Designing a minibinder against Anaeroplasma signal peptidase I

The target is signal peptidase I from Anaeroplasma, possibly a single domain of it: MNRMEDIYPFILEAFSKDLTFTFPIHGTSMLPMLKTGDLVTIKKVESLQKGDIVLFRRFDESFVLHRIIRVNNDSYDIVGDHQGIVEKNVLFGQMIGVVISYNKNGKEHHMKNLRYKIYKALVRITLLRKIFGRIFKWGIRNIPLYYLLSQL

The starting minibinder: MSEEEEEERFERWASFYVDFFRDSELSDEESALELWKQYTSITGSGMSFEEFLREYRELKARR

A model of the two together, with the target as the first chain:
């Protein structure tokens, strides 16, 4: 449960050397794209944009890996791909790293491939995500876009 | 760094990954190679792969 605390010093050390860091994820909040046991590679945060997946630390010191859906003047609104409730006003100072690639079943996927670029473009349409979140509440989580992302 | 501190650092590193790789299709050597590359790159450790693999297997057996 609290195993992220064990690797956090290594993350900071890697970033001090301008290296990336790779670790397995835990949980269901990033379904369909990421599941427990998938590996993600993060780099230190320099700038952030809508659609980025970030590792950040809440004020209760828990570690969270979720997607930015809105960039505000001095904060970010963030949600897991499988969740309907948006975490608002997350601060830049809470950010630890930004995901640049992921590995599923030994196969490496980069955030630059065509399928991801299409997903990233669609996520920028805020109205569609709000409608999508309501449809998801009604069990429409098998919308083709989500299934395509599970194959990335 | 003392031997005790280096061993504790290694255990902290490896124990995070060991459970996720236990059910993987990768062999111990394949898993340990990628972890060893990252560990030495980040920490600057001079630990050889043979040393790392031995310690990795011992840790995995304890867990």
């Amino acid at each position: 449960m609290n195993r992220m605390e064990d690797i956090y010093p290594f993350i900071l050390e890697a970033f001090s050397k301008d290296l990336t860091f790779t670790f397995p994820i835990h949980g269901t909040s990033m379904l369909p794209m990421l599941k427990t046991g998938d590996l993600v590679t993060i780099k230190k945060v320099e700038s952030l944009q809508k659609g980025d997946i970030v590792l950040f630390r809440r004020f209760d010191e828990s570690f969270v890996l979720h997607r930015i859906i809105r960039v505000n003047n001095d904060s970010y609104d963030i949600v897991g791909d499988h969740q309907g409730i948006v975490e608002k006003n997350v601060l830049f100072g809470q950010m630890i790293g930004v995901v640049i690639s992921y590995n599923k079943n030994g196969k490496e996927h980069h955030m630059k491939n065509l399928r991801y670029k299409i997903y990233k473009a669609l996520v920028r349409i805020t109205l569609l995500r709000k409608i999508f979140g309501r449809i998801f509440k009604w069990g429409i989580r098998n919308i083709p876009l989500y299934y395509l992302l599970s194959q990335l | 760094m003392s031997e005790e501190e280096e061993e504790e650092r290694f255990e902290r590193w490896a124990s995070f990954y060991v459970d996720f790789f236990r059910d993987s299709e990768l062999s111990d050597e394949e898993s340990a190679l990628e972890l060893w590359k990252q560990y030495t790159s980040i920490t600057g450790s001079g630990m050889s792969f043979e040393e790392f693999l031995r310690e990795y297997r011992e840790l995995k057996a304890r867990r």

All structures and binding outcomes here are computational predictions, and none has been measured.

1. What does F16P/R63W do to the starting design, our first reference? Predicted affinity falls, and no reliable pose emerges. Binder F16, in helix 1, lay against target R3, M4, I7 and P24, while binder R63, at the chain's end, sat near the like-charged target R3. Proline removes the aromatic ring and tends to disrupt helices, which may outweigh any relief of charge repulsion.

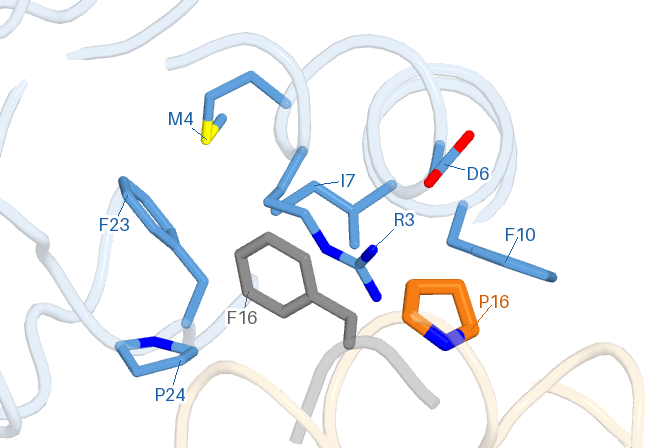
F16P near target R3, M4, I7 and P24, with the old side chain gray, the new one orange and target residues blue. In every panel, a dashed line is a polar contact in that particular model; the discussion ignores those that don't recur across predictions.

2. How does W13F/S41Q fare, with a replacement in each helix? Predicted affinity rises sharply, and this design becomes the reference. Binder F13 touches target F10 and F21, as the tryptophan did. Binder S41 only grazed target K17 and L19, whereas the longer Q41 rests on L19. The smaller ring may fit better, or the glutamine may add useful packing; this step cannot separate the two.

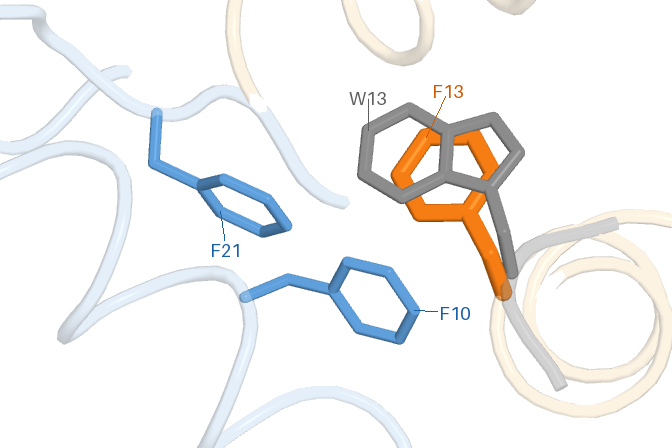
W13F beside target F10 and F21.

3. What follows from F13L/Q38H? The modelled interaction gets much weaker, with no dependable pose. The reference sets binder F13 against target F10 and F21, while binder Q38, in helix 2, lies on target F21 and T22 and hydrogen-bonds to the T22 backbone. Leucine lacks the flat ring and histidine has a different shape and reach, so either could upset this patch.

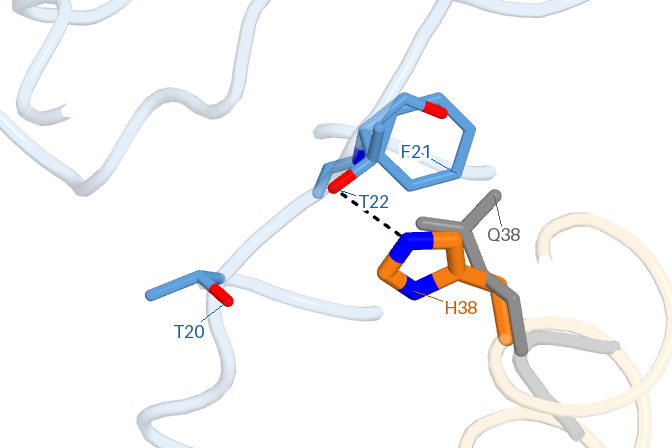
Q38H with target T20, F21 and T22.

4. And Y17A/T43D? This pair is predicted to diminish binding greatly, and the binder cannot be placed with confidence. Binder Y17, in helix 1, covered target F23 and P24 and hydrogen-bonded to the target's T22 backbone, all beyond alanine's reach. Binder T43, in helix 2, touched target F10, a nonpolar neighbour that probably suits a charged aspartate poorly.

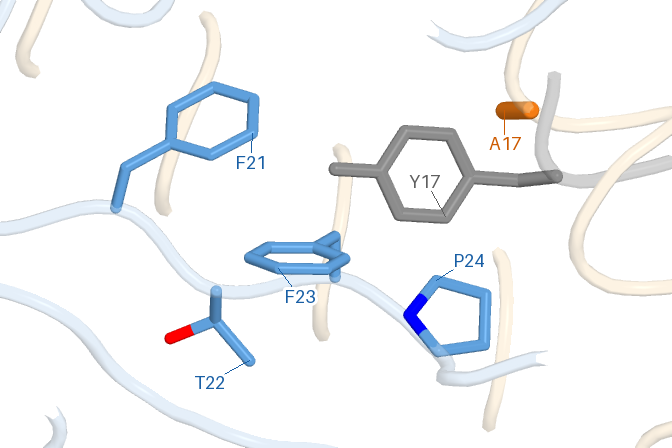
Y17A next to target F21, T22, F23 and P24.

5. What happens with Y17L/D19Y, both in helix 1? Predicted affinity falls steeply. Binder L17 touches target I7 in place of the tyrosine's contacts with target T22, F23 and P24. Binder D19 has no stable partner in the reference, and Y19 merely brushes target R3. Binder F21 picks up target P24, but binder F16 loses it and binder Q38 leaves target F21, suggesting that the interface shifts without a ring at binder position 17.

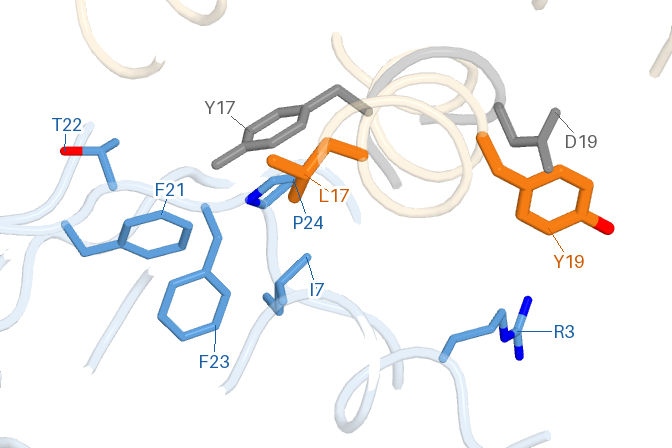
Y17L/D19Y with target R3, I7 and F21 to P24.

6. How does F13M/D19E compare with the reference? The modelled interaction gets weaker. Binder M13 still meets target F10 and F21, and binder E19 forms a salt bridge to target R3 that D19 lacked, so the contacts alone do not explain the loss. Perhaps flexible methionine fits against the target's rings less snugly than phenylalanine.

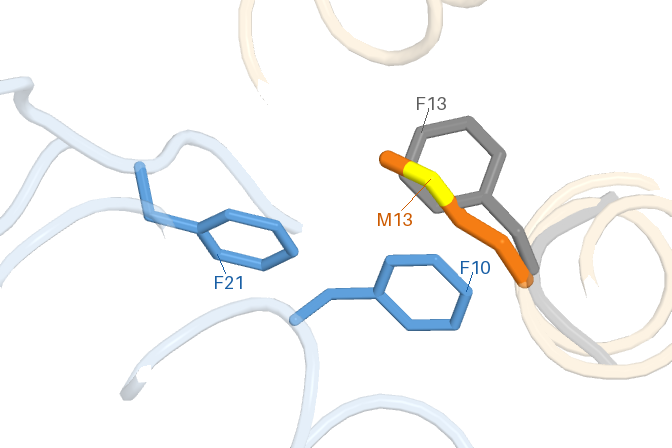
F13M alongside target F10 and F21.

7. What is the effect of D19R/Q38P? Predicted affinity is about unchanged, and the reference stays. Binder R19 only skims target M1. Binder P38 gives up the glutamine's packing on target F21 and T22 and its hydrogen bond, while binder F20 gains target L39. The glutamine's contacts therefore seem dispensable here, although changes elsewhere may compensate for them.

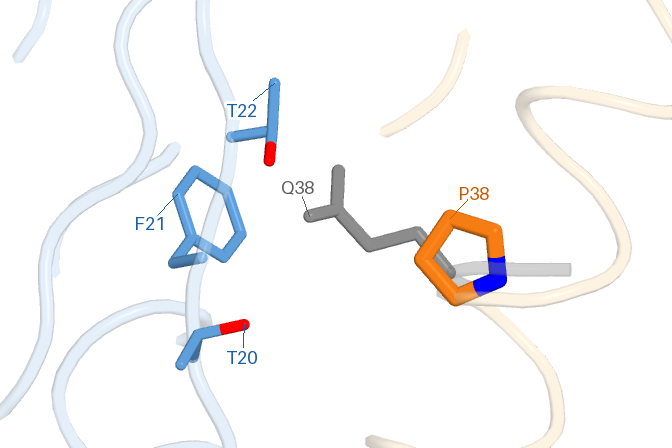
Q38P near target T20, F21 and T22.

8. Where does Y17E/F20M lead? It is predicted to weaken binding severely. Binder E17 loses the tyrosine's hydrogen bond and hardly reaches the target strand from F21 to P24. In helix 1, binder F20 lay on target P24, H26 and T36, whereas M20 meets target T22, P24 and L39. Binder Q38 also stops packing on target F21 and T22. A charged group probably makes poor cover for this largely nonpolar strand.

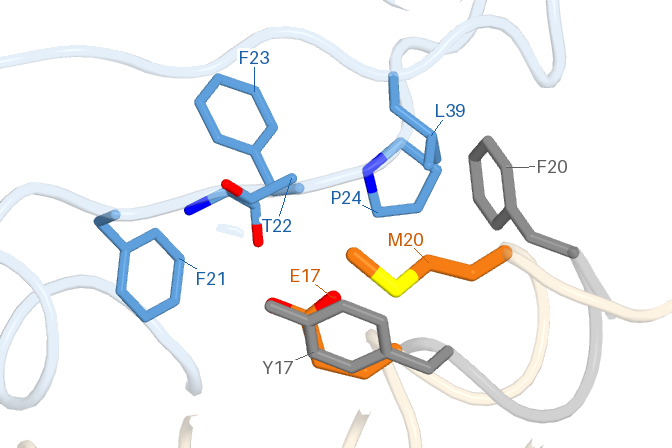
Y17E/F20M with target F21 to P24 and L39, the old binder overlaid on the new pose.

9. What about R12H/F16M, in helix 1? Predicted affinity drops a long way. Binder R12 rested on the acidic target D6, but the shorter H12 only grazes target D6, I7 and F10. Binder M16 keeps target R3, I7 and P24 while losing the phenylalanine's contacts with target M4 and F23. Both replacements cover less of the target, so both may contribute.

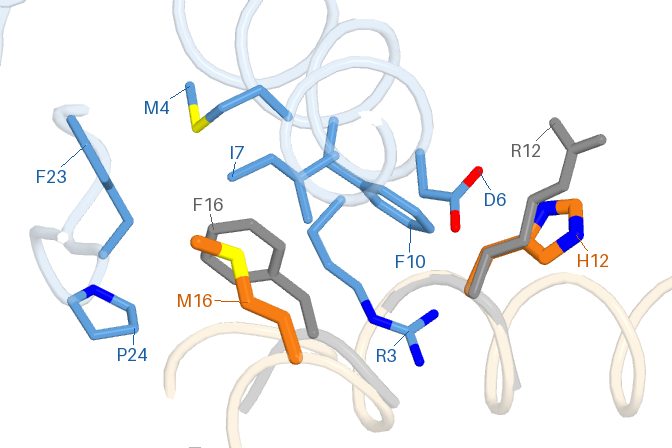
R12H/F16M facing target R3, M4, D6, I7, F10, F23 and P24.

10. What does Y17F/Q38F bring? The pair is predicted to diminish binding. Binder F17 keeps target F23 and P24 and adds target F21, but has no hydroxyl to bond with the target's T22 backbone. Binder F38 retains target F21 and also lets go of T22. Binder F20 gains target L39 and binder I42 gains target F10, yet this extra packing may not repay leaving that backbone without its polar partners.

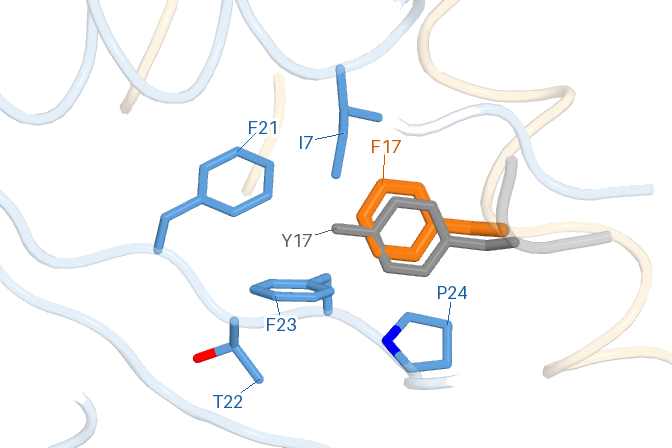
Y17F with target I7 and F21 to P24.

11. How does F16Y/Y17F turn out? It is predicted to strengthen binding, and both replacements pass into the new reference. Binder Y16 keeps the phenylalanine's contacts with target R3, M4, I7, F23 and P24 and adds a hydrogen bond to the P24 backbone. Binder F17 again trades its bond to target T22 for packing on target F21. Since Y17F also appears in step 10, the difference plausibly comes from the new hydroxyl, from keeping binder Q38, or both.

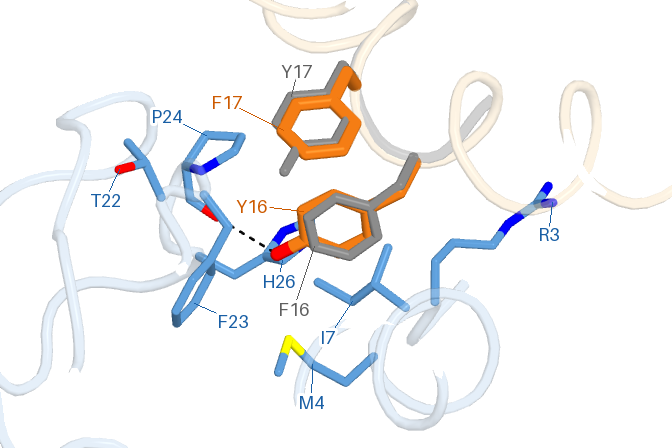
F16Y/Y17F among target R3, M4, I7, T22, F23, P24 and H26.

12. What comes of F21M/Q38E? The modelled interaction gets far weaker. Binder F21, in helix 1, only brushed target L39, and M21 has no lasting partner. Binder E38 preserves the glutamine's packing on target F21 and T22 and its backbone hydrogen bond. These contacts do not account for so large a loss; burying a charge or disturbing the binder's own packing are possible causes.

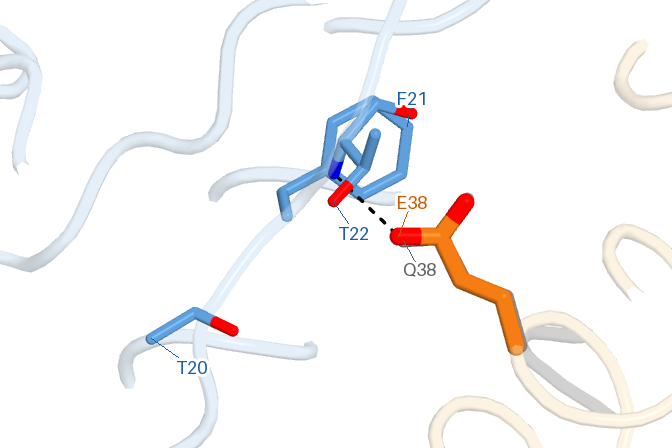
Q38E beside target T20, F21 and T22.

13. How does the design respond to R9L/I42K? Predicted affinity falls heavily, and no trustworthy pose is found. Binder R9, in helix 1, lay on target F10 and formed a salt bridge with target E13, which leucine cannot do. Binder I42, in helix 2, sat against target E13, A14 and F21, with a backbone hydrogen bond to target K17. A long, charged lysine probably fits that site badly.

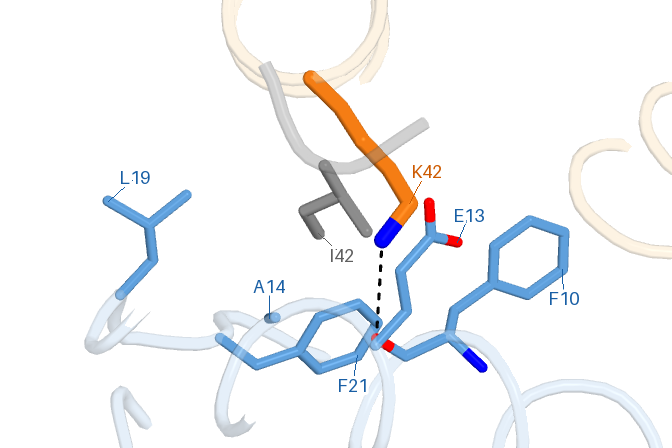
I42K among target F10, E13, A14, L19 and F21.

14. What does F13K/F20L do? It is predicted to weaken binding greatly. Binder K13 still touches target F10 and F21, but brings a charge to their rings. Binder L20 keeps target P24 and H26 while losing the phenylalanine's reach to target I25 and G37. Binder F21 gains target P24 and L39, but binder R12 leaves target D6 and F10, and binder Q38 leaves target F21. The lost rings may have helped to seat the whole binder.

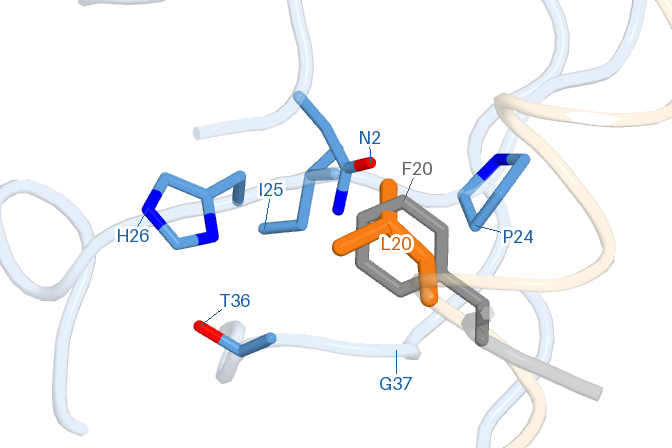
F20L near target N2, P24, I25, H26, T36 and G37.

15. And R9E/Y16Q? Here the modelled interaction gets much weaker. Binder E9 stays on target F10, but the salt bridge to target E13 is gone and the two residues now carry like charges. Binder Q16 holds only target R3 and I7, giving up target M4, F23 and P24 along with the hydrogen bond. Binder R12 also loses target D6, and binder Y39 loses target F10. Both charge reversal and reduced packing are plausible causes.

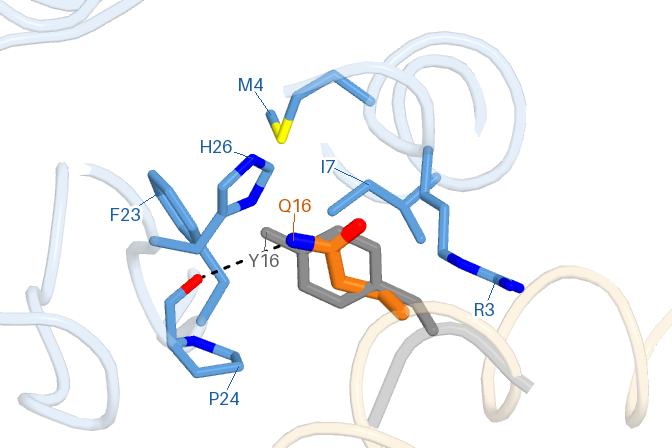
Y16Q with target R3, M4, I7, F23, P24 and H26.

16. What results from Y16F/Q38L? Predicted affinity falls sharply. Binder F16 keeps the tyrosine's packing and gains target N2, including a backbone hydrogen bond, but loses the bond to target P24. Binder L38 scarcely touches target F21 and T22 and forms no hydrogen bond. Binder F20 exchanges target I25 for L39, and binder R12 leaves target F10. With binder F17 in place, the target's T22 and P24 backbone now goes unpaired, as in step 10, which may be the cost.

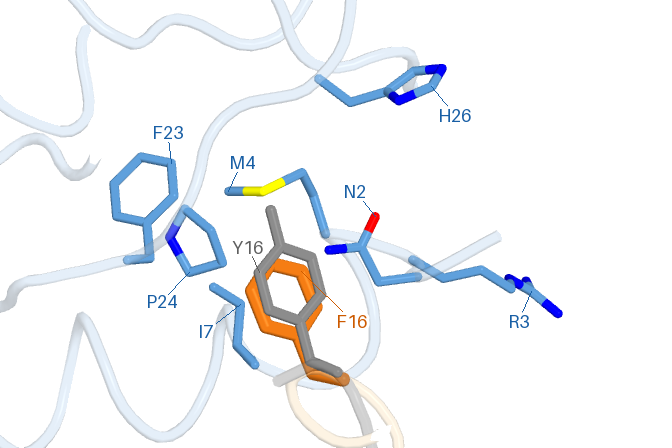
Y16F beside target N2, R3, M4, I7, F23, P24 and H26.

17. How does F13R/F21L perform? It is predicted to diminish binding substantially. Binder R13 keeps target F10 but loses target F21. Binder L21 engages target P24, G37 and L39, far more than the phenylalanine did, and binder E25 reaches target N105. However, binder R12 and Y39 leave target F10, and binder F20 leaves target I25. The added contacts apparently cannot offset a loosened hold around the target's aromatic residues.

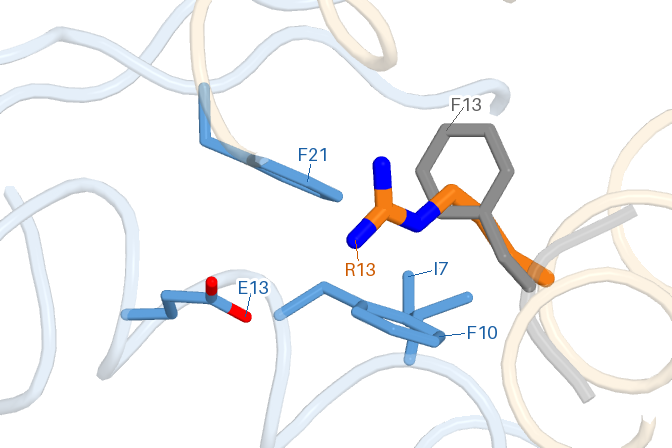
F13R near target I7, F10, E13 and F21.

18. What happens with I42V/R63N? The modelled interaction holds roughly steady, and the reference is kept. Binder V42 preserves the isoleucine's packing on target E13, A14 and F21 and its backbone bond to target K17, and also touches target F10. At binder position 63, neither arginine nor asparagine has a stable partner. Valine, likewise branched and nonpolar, seems an adequate substitute.

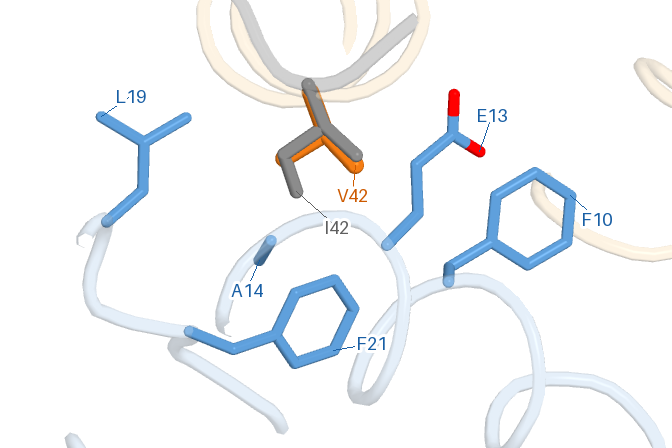
I42V among target F10, E13, A14, L19 and F21.

19. What is the outcome of Y16W/F21A? Predicted affinity falls. Binder W16 keeps the hydrogen bond to target P24 and adds target N2 and H26, but loses target F23. Binder A21 touches target P24, where the phenylalanine brushed target L39. Binder R9 loses its salt bridge to target E13, binder R12 leaves target F10, and binder F20 leaves target I25. The bulkier ring or the space left by alanine may shift helix 1.

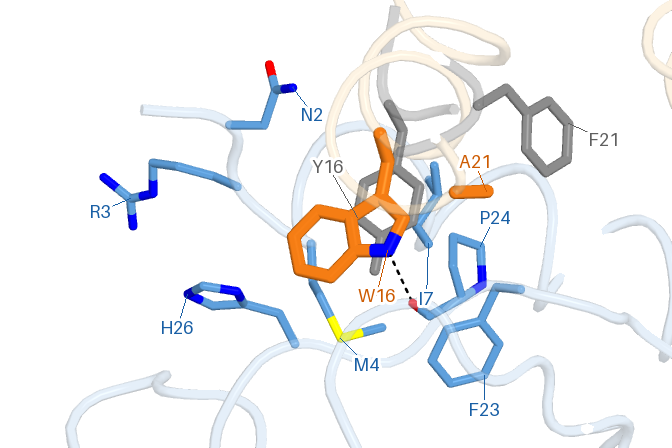
Y16W/F21A with target N2, R3, M4, I7, F23, P24 and H26.

The best design overall is the reference from step 11, carrying W13F/F16Y/Y17F/S41Q. Its modelled interface is confident, and its predicted affinity is far above that of the start.

Its sequence: MSEEEEEERFERFASYFVDFFRDSELSDEESALELWKQYTQITGSGMSFEEFLREYRELKARR

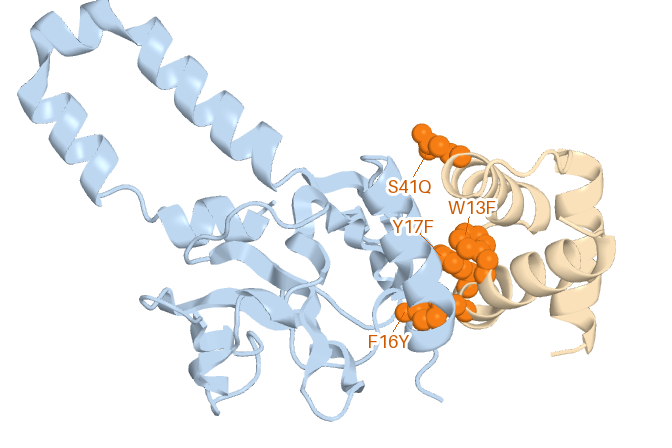
The whole final complex, with the target pale blue, the binder pale orange and side chains that differ from the start as orange spheres.

What does this target want from a binder? The predictions favor an aromatic face on helix 1: binder F13 against target F10 and F21, binder Y16 across target M4, I7 and F23 with a hydrogen bond to the target's P24 backbone, binder F17 on target F21, F23 and P24, and binder F20 over target P24 to H26 and G37. They also favor keeping binder R9 paired with target E13 and binder R12 beside target D6. On helix 2, they favor isoleucine or valine at position 42, with the best design placing binder Q38 at the target's T22 backbone, binder Q41 on target L19, and binder Y39 and T43 on target F10.

The predictions argue against charged or non-aromatic side chains at binder positions 13, 16, 17 and 20, and against lysine at 42. Binder F21 seems worth keeping despite its slight contact, and binder Q38 is the safest choice although proline was tolerated once. Binder positions 19 and 63 appear less demanding. Because every step paired two replacements, these preferences are inferences about each position.